The surface that this nanobody covers on its target, a phosphotyrosine protein phosphatase I domain-containing protein from Streptomyces, is formed largely by two loops and an adjoining helix, with a strand at its edge. It is rich in arginine, and between the charged side chains lie proline, alanine, threonine and histidine residues. All structures and binding outcomes described here are computational predictions, not measurements.

The target sequence is: MTAFEVLFVCTGNRHRSPVAERLLAAALPEPDFHVRSAGTEARPAPLDAVTRAIIAELGAEAGDFTARRLRAGHVERADLVLGLERCHRDAAVRLPWCPRRCRR

The starting nanobody is: QVQLVETGGGLVQAGGSLRLSCAASGNTFIIFSMGWYRQAPGKQRELVAAIDDDGDIYYADSVQGRFTISRDNAKNAVYLQMNSLTPEDTAVYFCNAEAQGIDDPSDYDDYWGQGTQVTVSS

Backbone model:
């Protein structure tokens, strides 16, 4: 019953990682996969209109979204962690978990 | 597993105030963020205010300066003080929380209350 969990990481969780999250979630079959995102410096915020439009143009649903700060719990539950830049991957690797789950 | 219950909605005249409350209950859990969305008839649901466990706060431009969000971590509760209300604030207000089970990492999700109606008459 456990879905394979993918976590995208960027700085603010406002643009790059939400787009990646929504696109991959649209491409992967539920209930086998679950996709989430977080930001290393995120503060609560909605997706702006431009980001929502990009997601829609690419054929996915933006939905309800609030930016979320990257936590150790996010990384602990993820089966695959993808940093969208090298510094995001490095921040995720510093958390107490297996570094081999970080990929670019 | 987490249940959110909103209270404090109702009918108020323009210029008035209301205080919304939302309490989370259920098994032991970690709450990262809490916030309020609202949905007016025929419109998309929008984020109104949010507060995370570090105390960082977001307000929508339309409510900045009029609404105040706060949380009580001991009670797992979030509050929205709404002042200087206008008819444009009329909506169903939903409480939202990002929570994770303490003993089960896969028990992570966004949870939603059932909503509470706020009606501002002119």
């Amino acid at each position: 019953m456990t879905a394979f969990e993918v976590l995208f990481v960027c700085t603010g969780n406002r643009h790059r990682s939400p787009v990646a999250e929504r696109l991959l979630a649209a491409a992967l079959p539920e209930p086998d996969f679950h996709v989430r995102s977080a930001g290393t410096e995120a503060r609560p915020a909605p997706l702006d209109a431009v980001t929502r439009a990009i997601i829609a143009e690419l054929g996915a649903e933006a939905g309800d979204f609030t930016a979320r700060r990257l936590r150790a719990g996010h990384v602990e539950r993820a089966d695959l962690v993808l940093g969208l830049e090298r510094c995001h991957r490095d921040a995720a690797v510093r958390l107490p978990w297996c570094p081999r789950r970080c990929r670019r | 597993q987490v249940q959110l219950v909103e209270t404090g909605g109702g009918l108020v005249q323009a210029g008035g105030s209301l205080r919304l409350s939302c309490a989370a209950s259920g098994n032991t859990f970690i709450i990262f963020s809490m916030g309020w969305y609202r949905q007016a008839p025929g419109k998309q649901r929008e984020l109104v205010a949010a507060i995370d466990d570090d105390g960082d706060i977001y307000y929508a431009d339309s409510v900045q300066g009029r609404f105040t969000i706060s949380r009580d971590n001991a009670k797992n509760a979030v509050y929205l003080q709404m002042n200087s209300l206008t008819p444009e604030d009329t909506a169903v207000y939903f409480c939202n929380a990002e929570a994770q089970g303490i003993d089960d990492p896969s028990d992570y999700d966004d949870y939603w209350g059932q909503g509470t109606q706020v009606t501002v008459s002119s």

Residues are numbered sequentially along each chain, not by an antibody scheme. At the outset, the binder's CDR2 lies along the target loop from Arg43 to Pro46 and presents aspartates to the target's Arg43, Arg69 and Arg71. The framework residues Tyr37, Arg45, Leu47 and Trp112 together cover the target's Asp64, Phe65 and Thr66, while CDR3 reaches its Arg36, Arg68, His74 and Arg77. Each design is made from the current lead, initially this starting sequence, and is compared with it.

With Asp110Trp, in CDR3, the modelled interface improves. The aspartate forms a salt bridge with the target's Arg68, whereas the tryptophan lies against both Arg68 and Thr66. The binder's Ser106 also gains contact with the target's Arg77. An indole ring offers a broad face to an arginine side chain, and covering this patch is probably worth more than an ion pair that must compete with water. This design becomes the current lead.

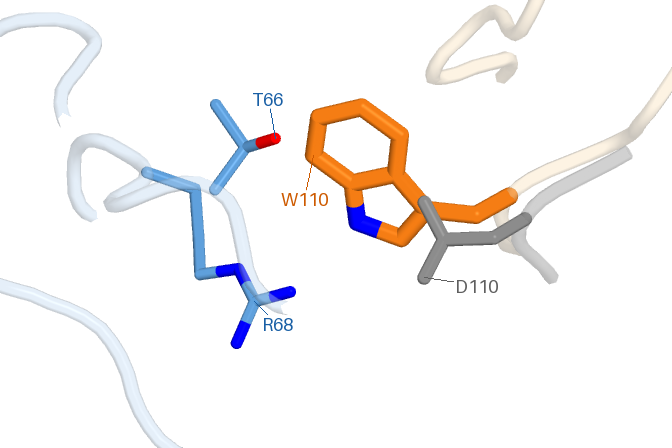
Asp110Trp beside the target's Thr66 and Arg68, with the old side chain in gray, the new one in orange and target residues in blue. Dashes in these pictures mark polar contacts in a single prediction; some don't hold up in repeat predictions, and the text doesn't count them.

Ser33Gly, in CDR1, is predicted to be deleterious. Neither residue touches the target consistently, and the differences appear elsewhere: the binder's Asp54 gains a salt bridge to the target's Arg71, while its Gln100 loses a hydrogen bond to the backbone of the target's Gly73. These indirect changes do not clearly explain the result, and the mutation is set aside.

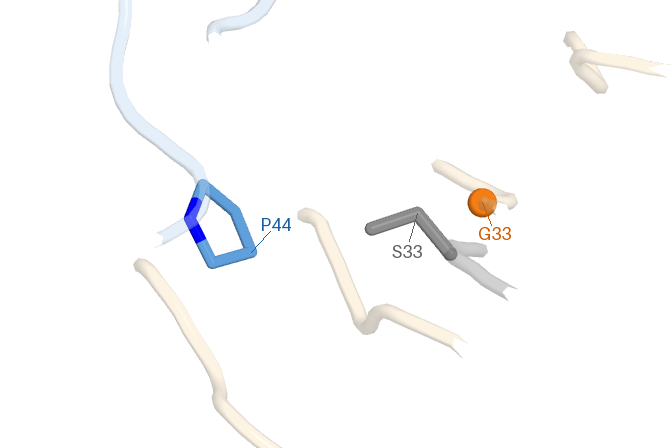
Ser33Gly, shown with the target's Pro44.

The CDR2 mutation Tyr58Leu comes out far behind in the prediction. In the current lead, the tyrosine rests on the target's Pro44, Ala45 and Pro46; with leucine, the complex cannot be placed with confidence. Aromatic rings stack well against proline, and a shorter, branched side chain may be unable to cover this stretch, even though it is hydrophobic.

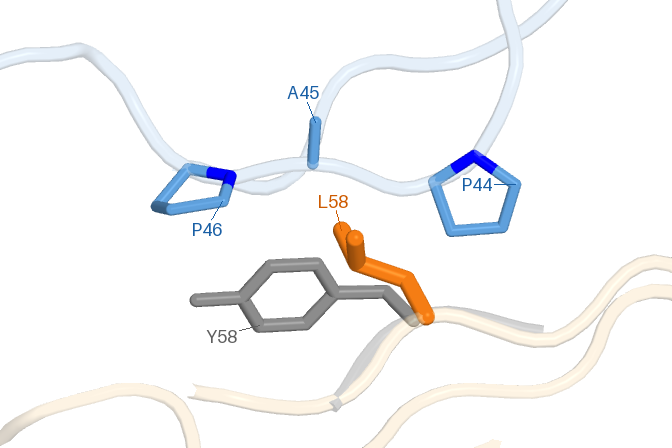
Tyr58Leu laid onto the earlier design's pose, with the target's Pro44, Ala45 and Pro46.

Tyr58Asp is also far less likely to bind, by the model. Again there is no reliable binding geometry from which to read new contacts. A negative charge might seem suited to so basic a target, but the tyrosine's immediate partners are nonpolar, and a small carboxylate presumably cannot replace a ring there. The current lead keeps Tyr58.

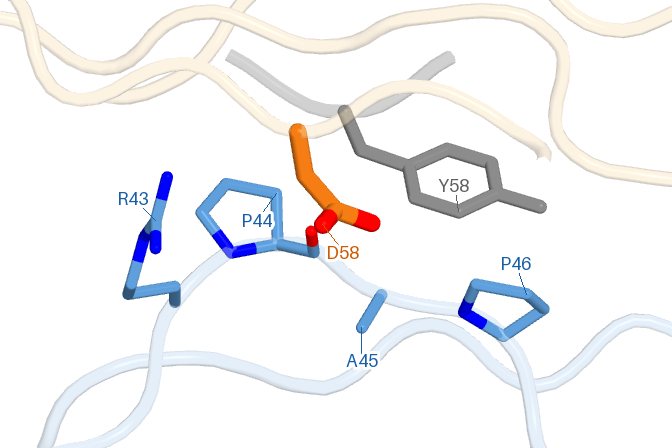
Tyr58Asp, shown with the target's Arg43, Pro44, Ala45 and Pro46.

Tyr108Glu, in CDR3, is predicted to be roughly neutral. The tyrosine hydrogen-bonds to the target's His74 and lies against both His74 and Arg77. Glutamate retains contact with His74 and a backbone hydrogen bond to Arg77, and adds salt bridges to the target's Arg68 and Arg77. Nearby, the binder's Glu98 gains bonds to Arg68 and His74, although Gln100 loses its bond to the target's Gly73. The new polar interactions appear to offset the loss of the ring without surpassing it, and tyrosine is retained.

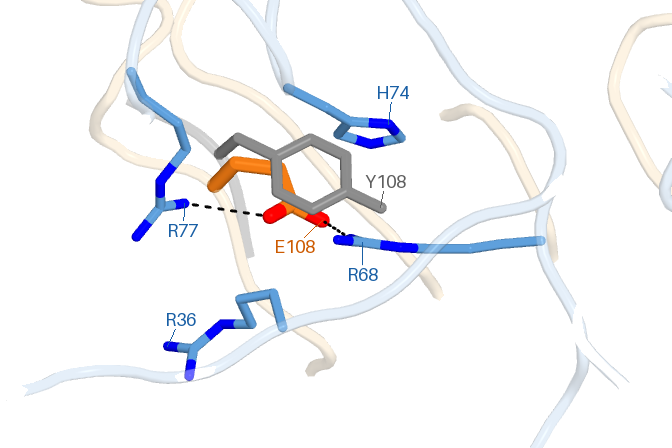
Tyr108Glu among the target's Arg36, Arg68, His74 and Arg77.

For Ala50Val/Ser106Asp, predicted affinity is lower. Ala50, in CDR2, only grazes the target's Pro44 and Thr66, and valine makes fuller contact with both. In CDR3, Asp106 preserves the serine's backbone hydrogen bond to the target's Arg77, but loses the close packing and forms no salt bridge in exchange. Its charge may sit poorly near the target's Glu76. Either mutation could be responsible, and neither is carried forward.

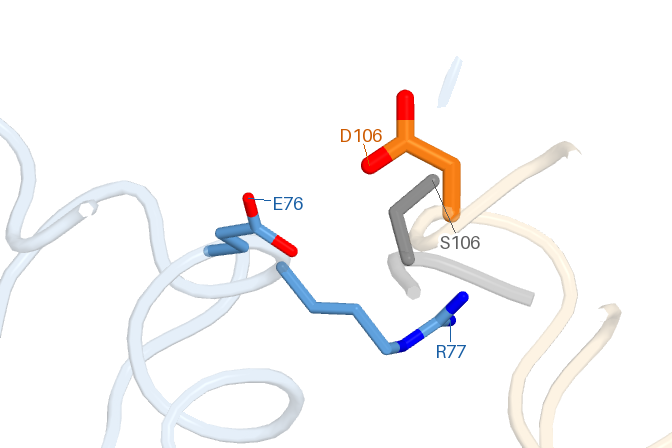
Ser106Asp, shown with the target's Glu76 and Arg77.

The modelled interface likewise deteriorates with Ala50Asn alone. Like valine, asparagine presses against the target's Pro44 and Thr66, which alanine scarcely reaches. More contact is therefore not necessarily useful. One reading is that this small space suits a methyl group, and that a bulkier or more polar side chain is hard to accommodate. Alanine stays.

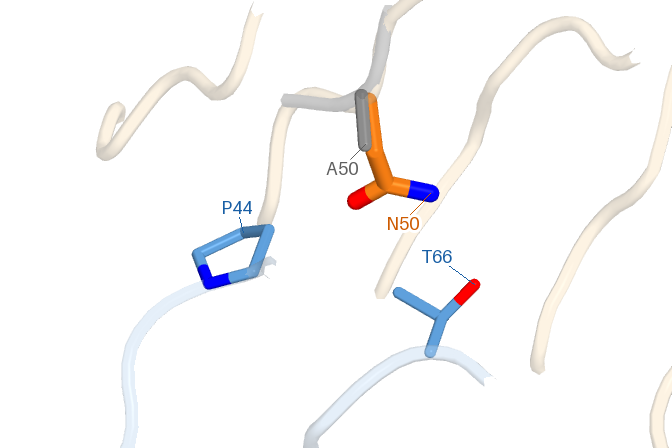
Ala50Asn beside the target's Pro44 and Thr66.

The triple CDR2 mutation Ala50Ser/Asp56Lys/Tyr58Phe comes out behind in the prediction. Ser50 touches the target's Pro44, but Lys56 gives up the aspartate's salt bridge to Arg43 and lies against Arg69. Phe58 leaves the proline stretch for those same target arginines. The whole binder shifts, and its Tyr37 and Arg45 lose their contacts with the target's Asp64, with Tyr37 also losing its hydrogen bond to Phe65. Reversing a charge beside arginines is a plausible cause, though the individual effects cannot be separated. The current lead is unchanged.

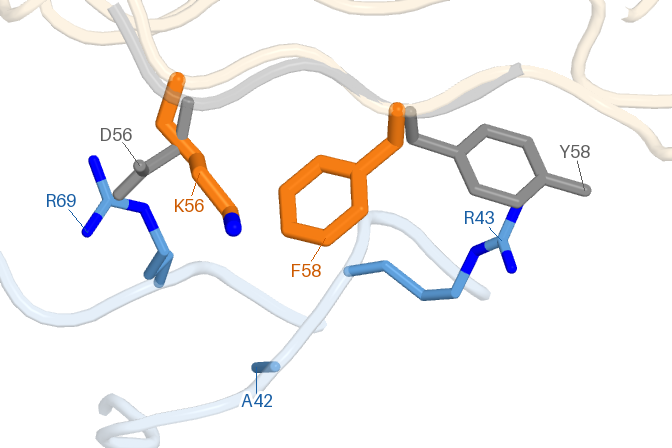
Tyr58Phe and Asp56Lys, with the old binder laid onto the new pose, beside the target's Ala42, Arg43 and Arg69.

Asp53Gln/Ser106Leu is predicted to be beneficial. In CDR2, glutamine forfeits the aspartate's salt bridge to the target's Arg71 and hardly meets that residue, but the binder's Asp52 and Asp54 both pick up bridges to it. In CDR3, Leu106 keeps the serine's packing and backbone hydrogen bond with the target's Arg77. The run of aspartates may have held more charge than Arg71 could use, and leucine may suit the aliphatic part of Arg77. Neither contribution is isolated, and both mutations pass into the new current lead.

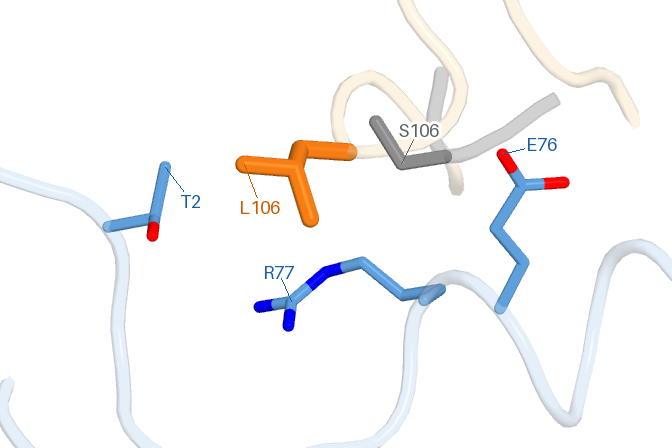
Ser106Leu, shown with the target's Thr2, Glu76 and Arg77.

Predicted affinity is higher again with Phe32Leu/Ser33Gly/Asp104Leu. Phe32, in CDR1, contacts the target's Arg71 and His74, whereas leucine keeps only His74. Positions 33 and 104 make no persistent contact before or after. However, CDR3 settles differently: Pro105 moves from the target's Glu76 to Thr2, Leu106 moves from Arg77 to Glu76, and Asp107 forms a salt bridge with Arg77. The gain may come from this rearrangement, though no single mutation can be credited. Ser33Gly, unfavorable alone in an earlier lead, is at least tolerated in this company. All three mutations are carried forward.

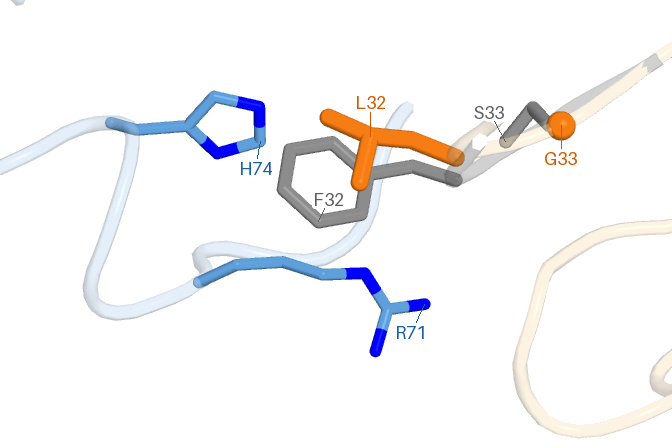
Phe32Leu and Ser33Gly, shown with the target's Arg71 and His74.

With Tyr108Phe, the modelled interface deteriorates sharply. In the current lead, Tyr108 is enclosed by the target's Glu5, Arg36, Arg68, His74 and Arg77, hydrogen-bonding to Glu5 and, through its backbone, to Arg36. Phenylalanine loses these bonds and touches only Gly73, His74 and Arg77. The binder's Leu32 and Gln100 also lose hold of the target helix. Since the mutation removes only a hydroxyl, that group probably secures the ring in this charged pocket. The neutral result for glutamate in an earlier lead is also consistent with a need for a polar tip. Tyrosine is kept.

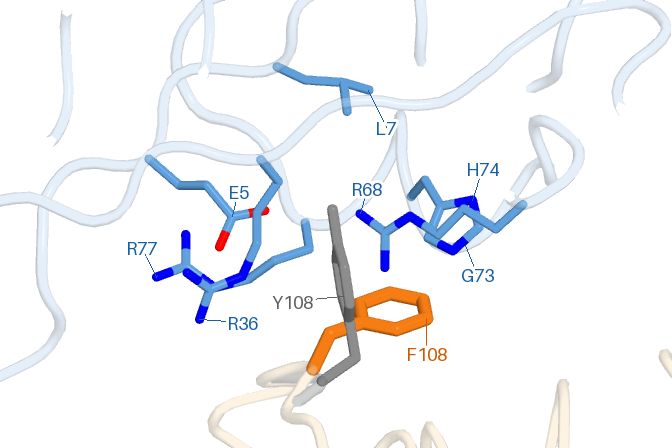
Tyr108Phe among the target's Glu5, Leu7, Arg36, Arg68, Gly73, His74 and Arg77.

Asp52Tyr/Gln100Tyr/Tyr108Phe is much less likely to bind, by the model. No dependable arrangement of the complex emerges. The mutations remove the carboxylate that pairs with the target's Arg71, the glutamine that bonds to its Gly73 backbone and the hydroxyl directed at its Glu5. Tyr108Phe is predicted to be very damaging by itself, so the effect of the new tyrosines is uncertain. The design is not pursued.

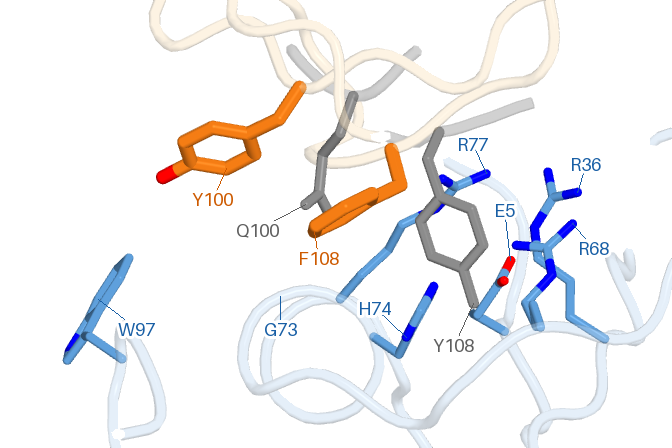
Tyr108Phe and Gln100Tyr, shown with the target's Glu5, Arg36, Arg68, Gly73, His74, Arg77 and Trp97.

Thr28Asn/Asp52Tyr/Tyr108Phe falls far behind the current lead in the prediction. Position 28, in CDR1, stays clear of the target. Tyr52 exchanges the salt bridge to Arg71 for contact with the target's Arg43, Pro44 and Arg69, and for hydrogen bonds to the backbone of Ala67 and Arg69. Phe108 again lacks the bond to the target's Glu5, and the binder's Leu32 and Gln100 again detach from the helix. Whatever Tyr52 adds apparently cannot make up for these losses, and none of the mutations is kept.

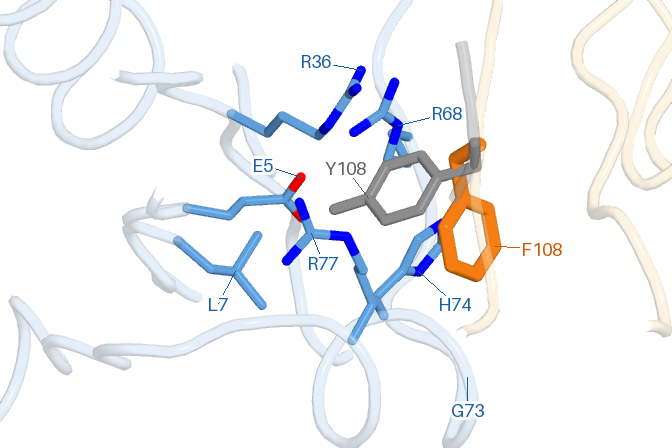
Tyr108Phe, shown with the target's Glu5, Leu7, Arg36, Arg68, Gly73, His74 and Arg77.

Asp54Glu, in CDR2, leaves predicted affinity about the same. Aspartate bridges the target's Arg69 and Arg71, while the longer glutamate pairs only with Arg71. The binder's Asp52 loses its own bridge to that arginine, and Gln53 gains a hydrogen bond to it. These flexible side chains seem able to trade partners at little cost. Asp54 remains in the current lead.

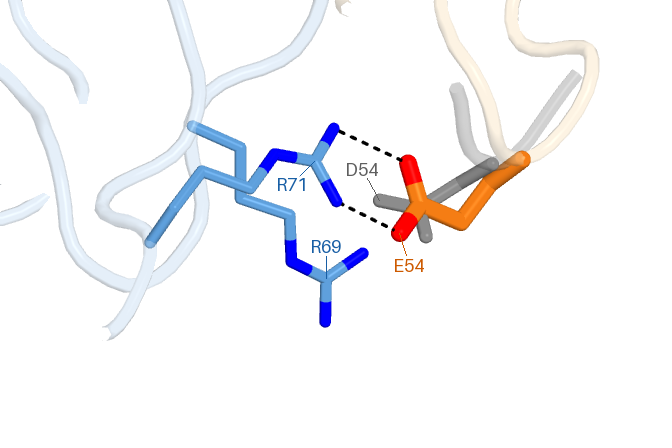
Asp54Glu beside the target's Arg69 and Arg71.

Ile57Thr/Tyr108Phe/Trp110Asp is predicted to be strongly deleterious. Position 57, in CDR2, has no lasting contact with either side chain. The restored Asp110 forms salt bridges with the target's Arg36 and Arg68 but gives up the tryptophan's contact with Thr66, and Phe108 once more misses the target's Glu5. The result agrees with the single mutations at positions 108 and 110, and suggests that added ion pairs do not replace these aromatic residues. The current lead stands.

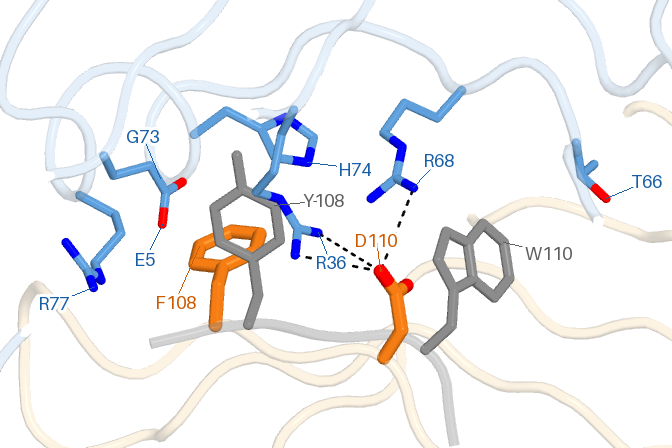
Tyr108Phe and Trp110Asp, shown with the target's Glu5, Arg36, Thr66, Arg68, Gly73, His74 and Arg77.

For Asp56Tyr/Ile57Phe/Tyr58Arg, predicted affinity is much lower. The model finds no convincing placement for the binder, so only the former contacts can be read. Asp56 had paired with the target's Arg43, Ile57 had no stable partner, and Tyr58 had covered the target's Pro44 to Pro46. Losing that ring while bringing a positive charge near Arg43 is a likely cause, although the mutations are not tested separately. They are discarded.

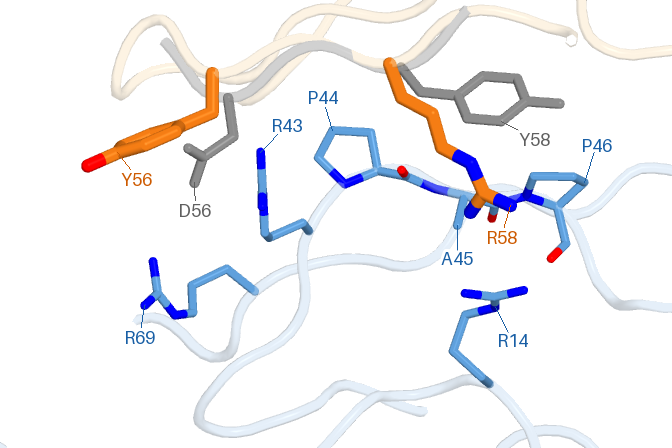
Tyr58Arg and Asp56Tyr laid onto the earlier design's pose, with the target's Arg14, Arg43, Pro44, Ala45, Pro46 and Arg69.

The best design overall carries Phe32Leu/Ser33Gly/Asp53Gln/Asp104Leu/Ser106Leu/Asp110Trp. It comes out far ahead of the starting nanobody in the prediction, and its interface is modelled with confidence.

Its sequence is: QVQLVETGGGLVQAGGSLRLSCAASGNTFIILGMGWYRQAPGKQRELVAAIDQDGDIYYADSVQGRFTISRDNAKNAVYLQMNSLTPEDTAVYFCNAEAQGIDLPLDYDWYWGQGTQVTVSS

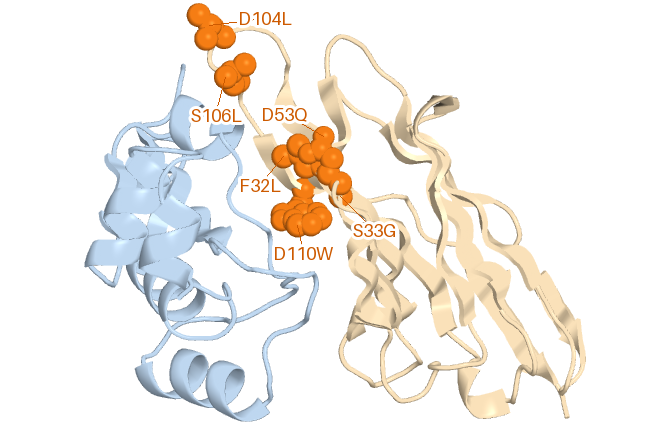
The whole final complex, with the target in pale blue, the binder in pale orange and the side chains that differ from the start as orange spheres.

The predictions favor a binder that combines well-placed aromatic residues with acidic partners for the target's arginines. The clearest preferences are for Tyr58 over the target's Pro44 to Pro46, for Tyr108 with its hydroxyl available to the target's Glu5, and for tryptophan over aspartate at position 110, beside the target's Thr66. Around them, the binder's Asp52, Asp54 and Asp56 meet the target's Arg71, Arg69 and Arg43, with glutamate tolerated at position 54, while Glu98, Asp107 and Asp109 meet its Arg68, Arg77 and Arg36. The framework's Tyr37, Arg45, Leu47 and Trp112 cover the target's Asp64 to Thr66. Position 50 fares best as alanine, and the leucines at 32, 104 and 106, like Gln53 and Gly33, are supported only in combination.

The changes to avoid, according to the predictions, are removing the ring at position 58, leaving position 108 without a polar tip, enlarging position 50 and, less certainly, introducing positive charge into CDR2. Although the target surface is basic, the model does not reward every added carboxylate, and acidic residues appear most useful where they reach an arginine without displacing an aromatic contact.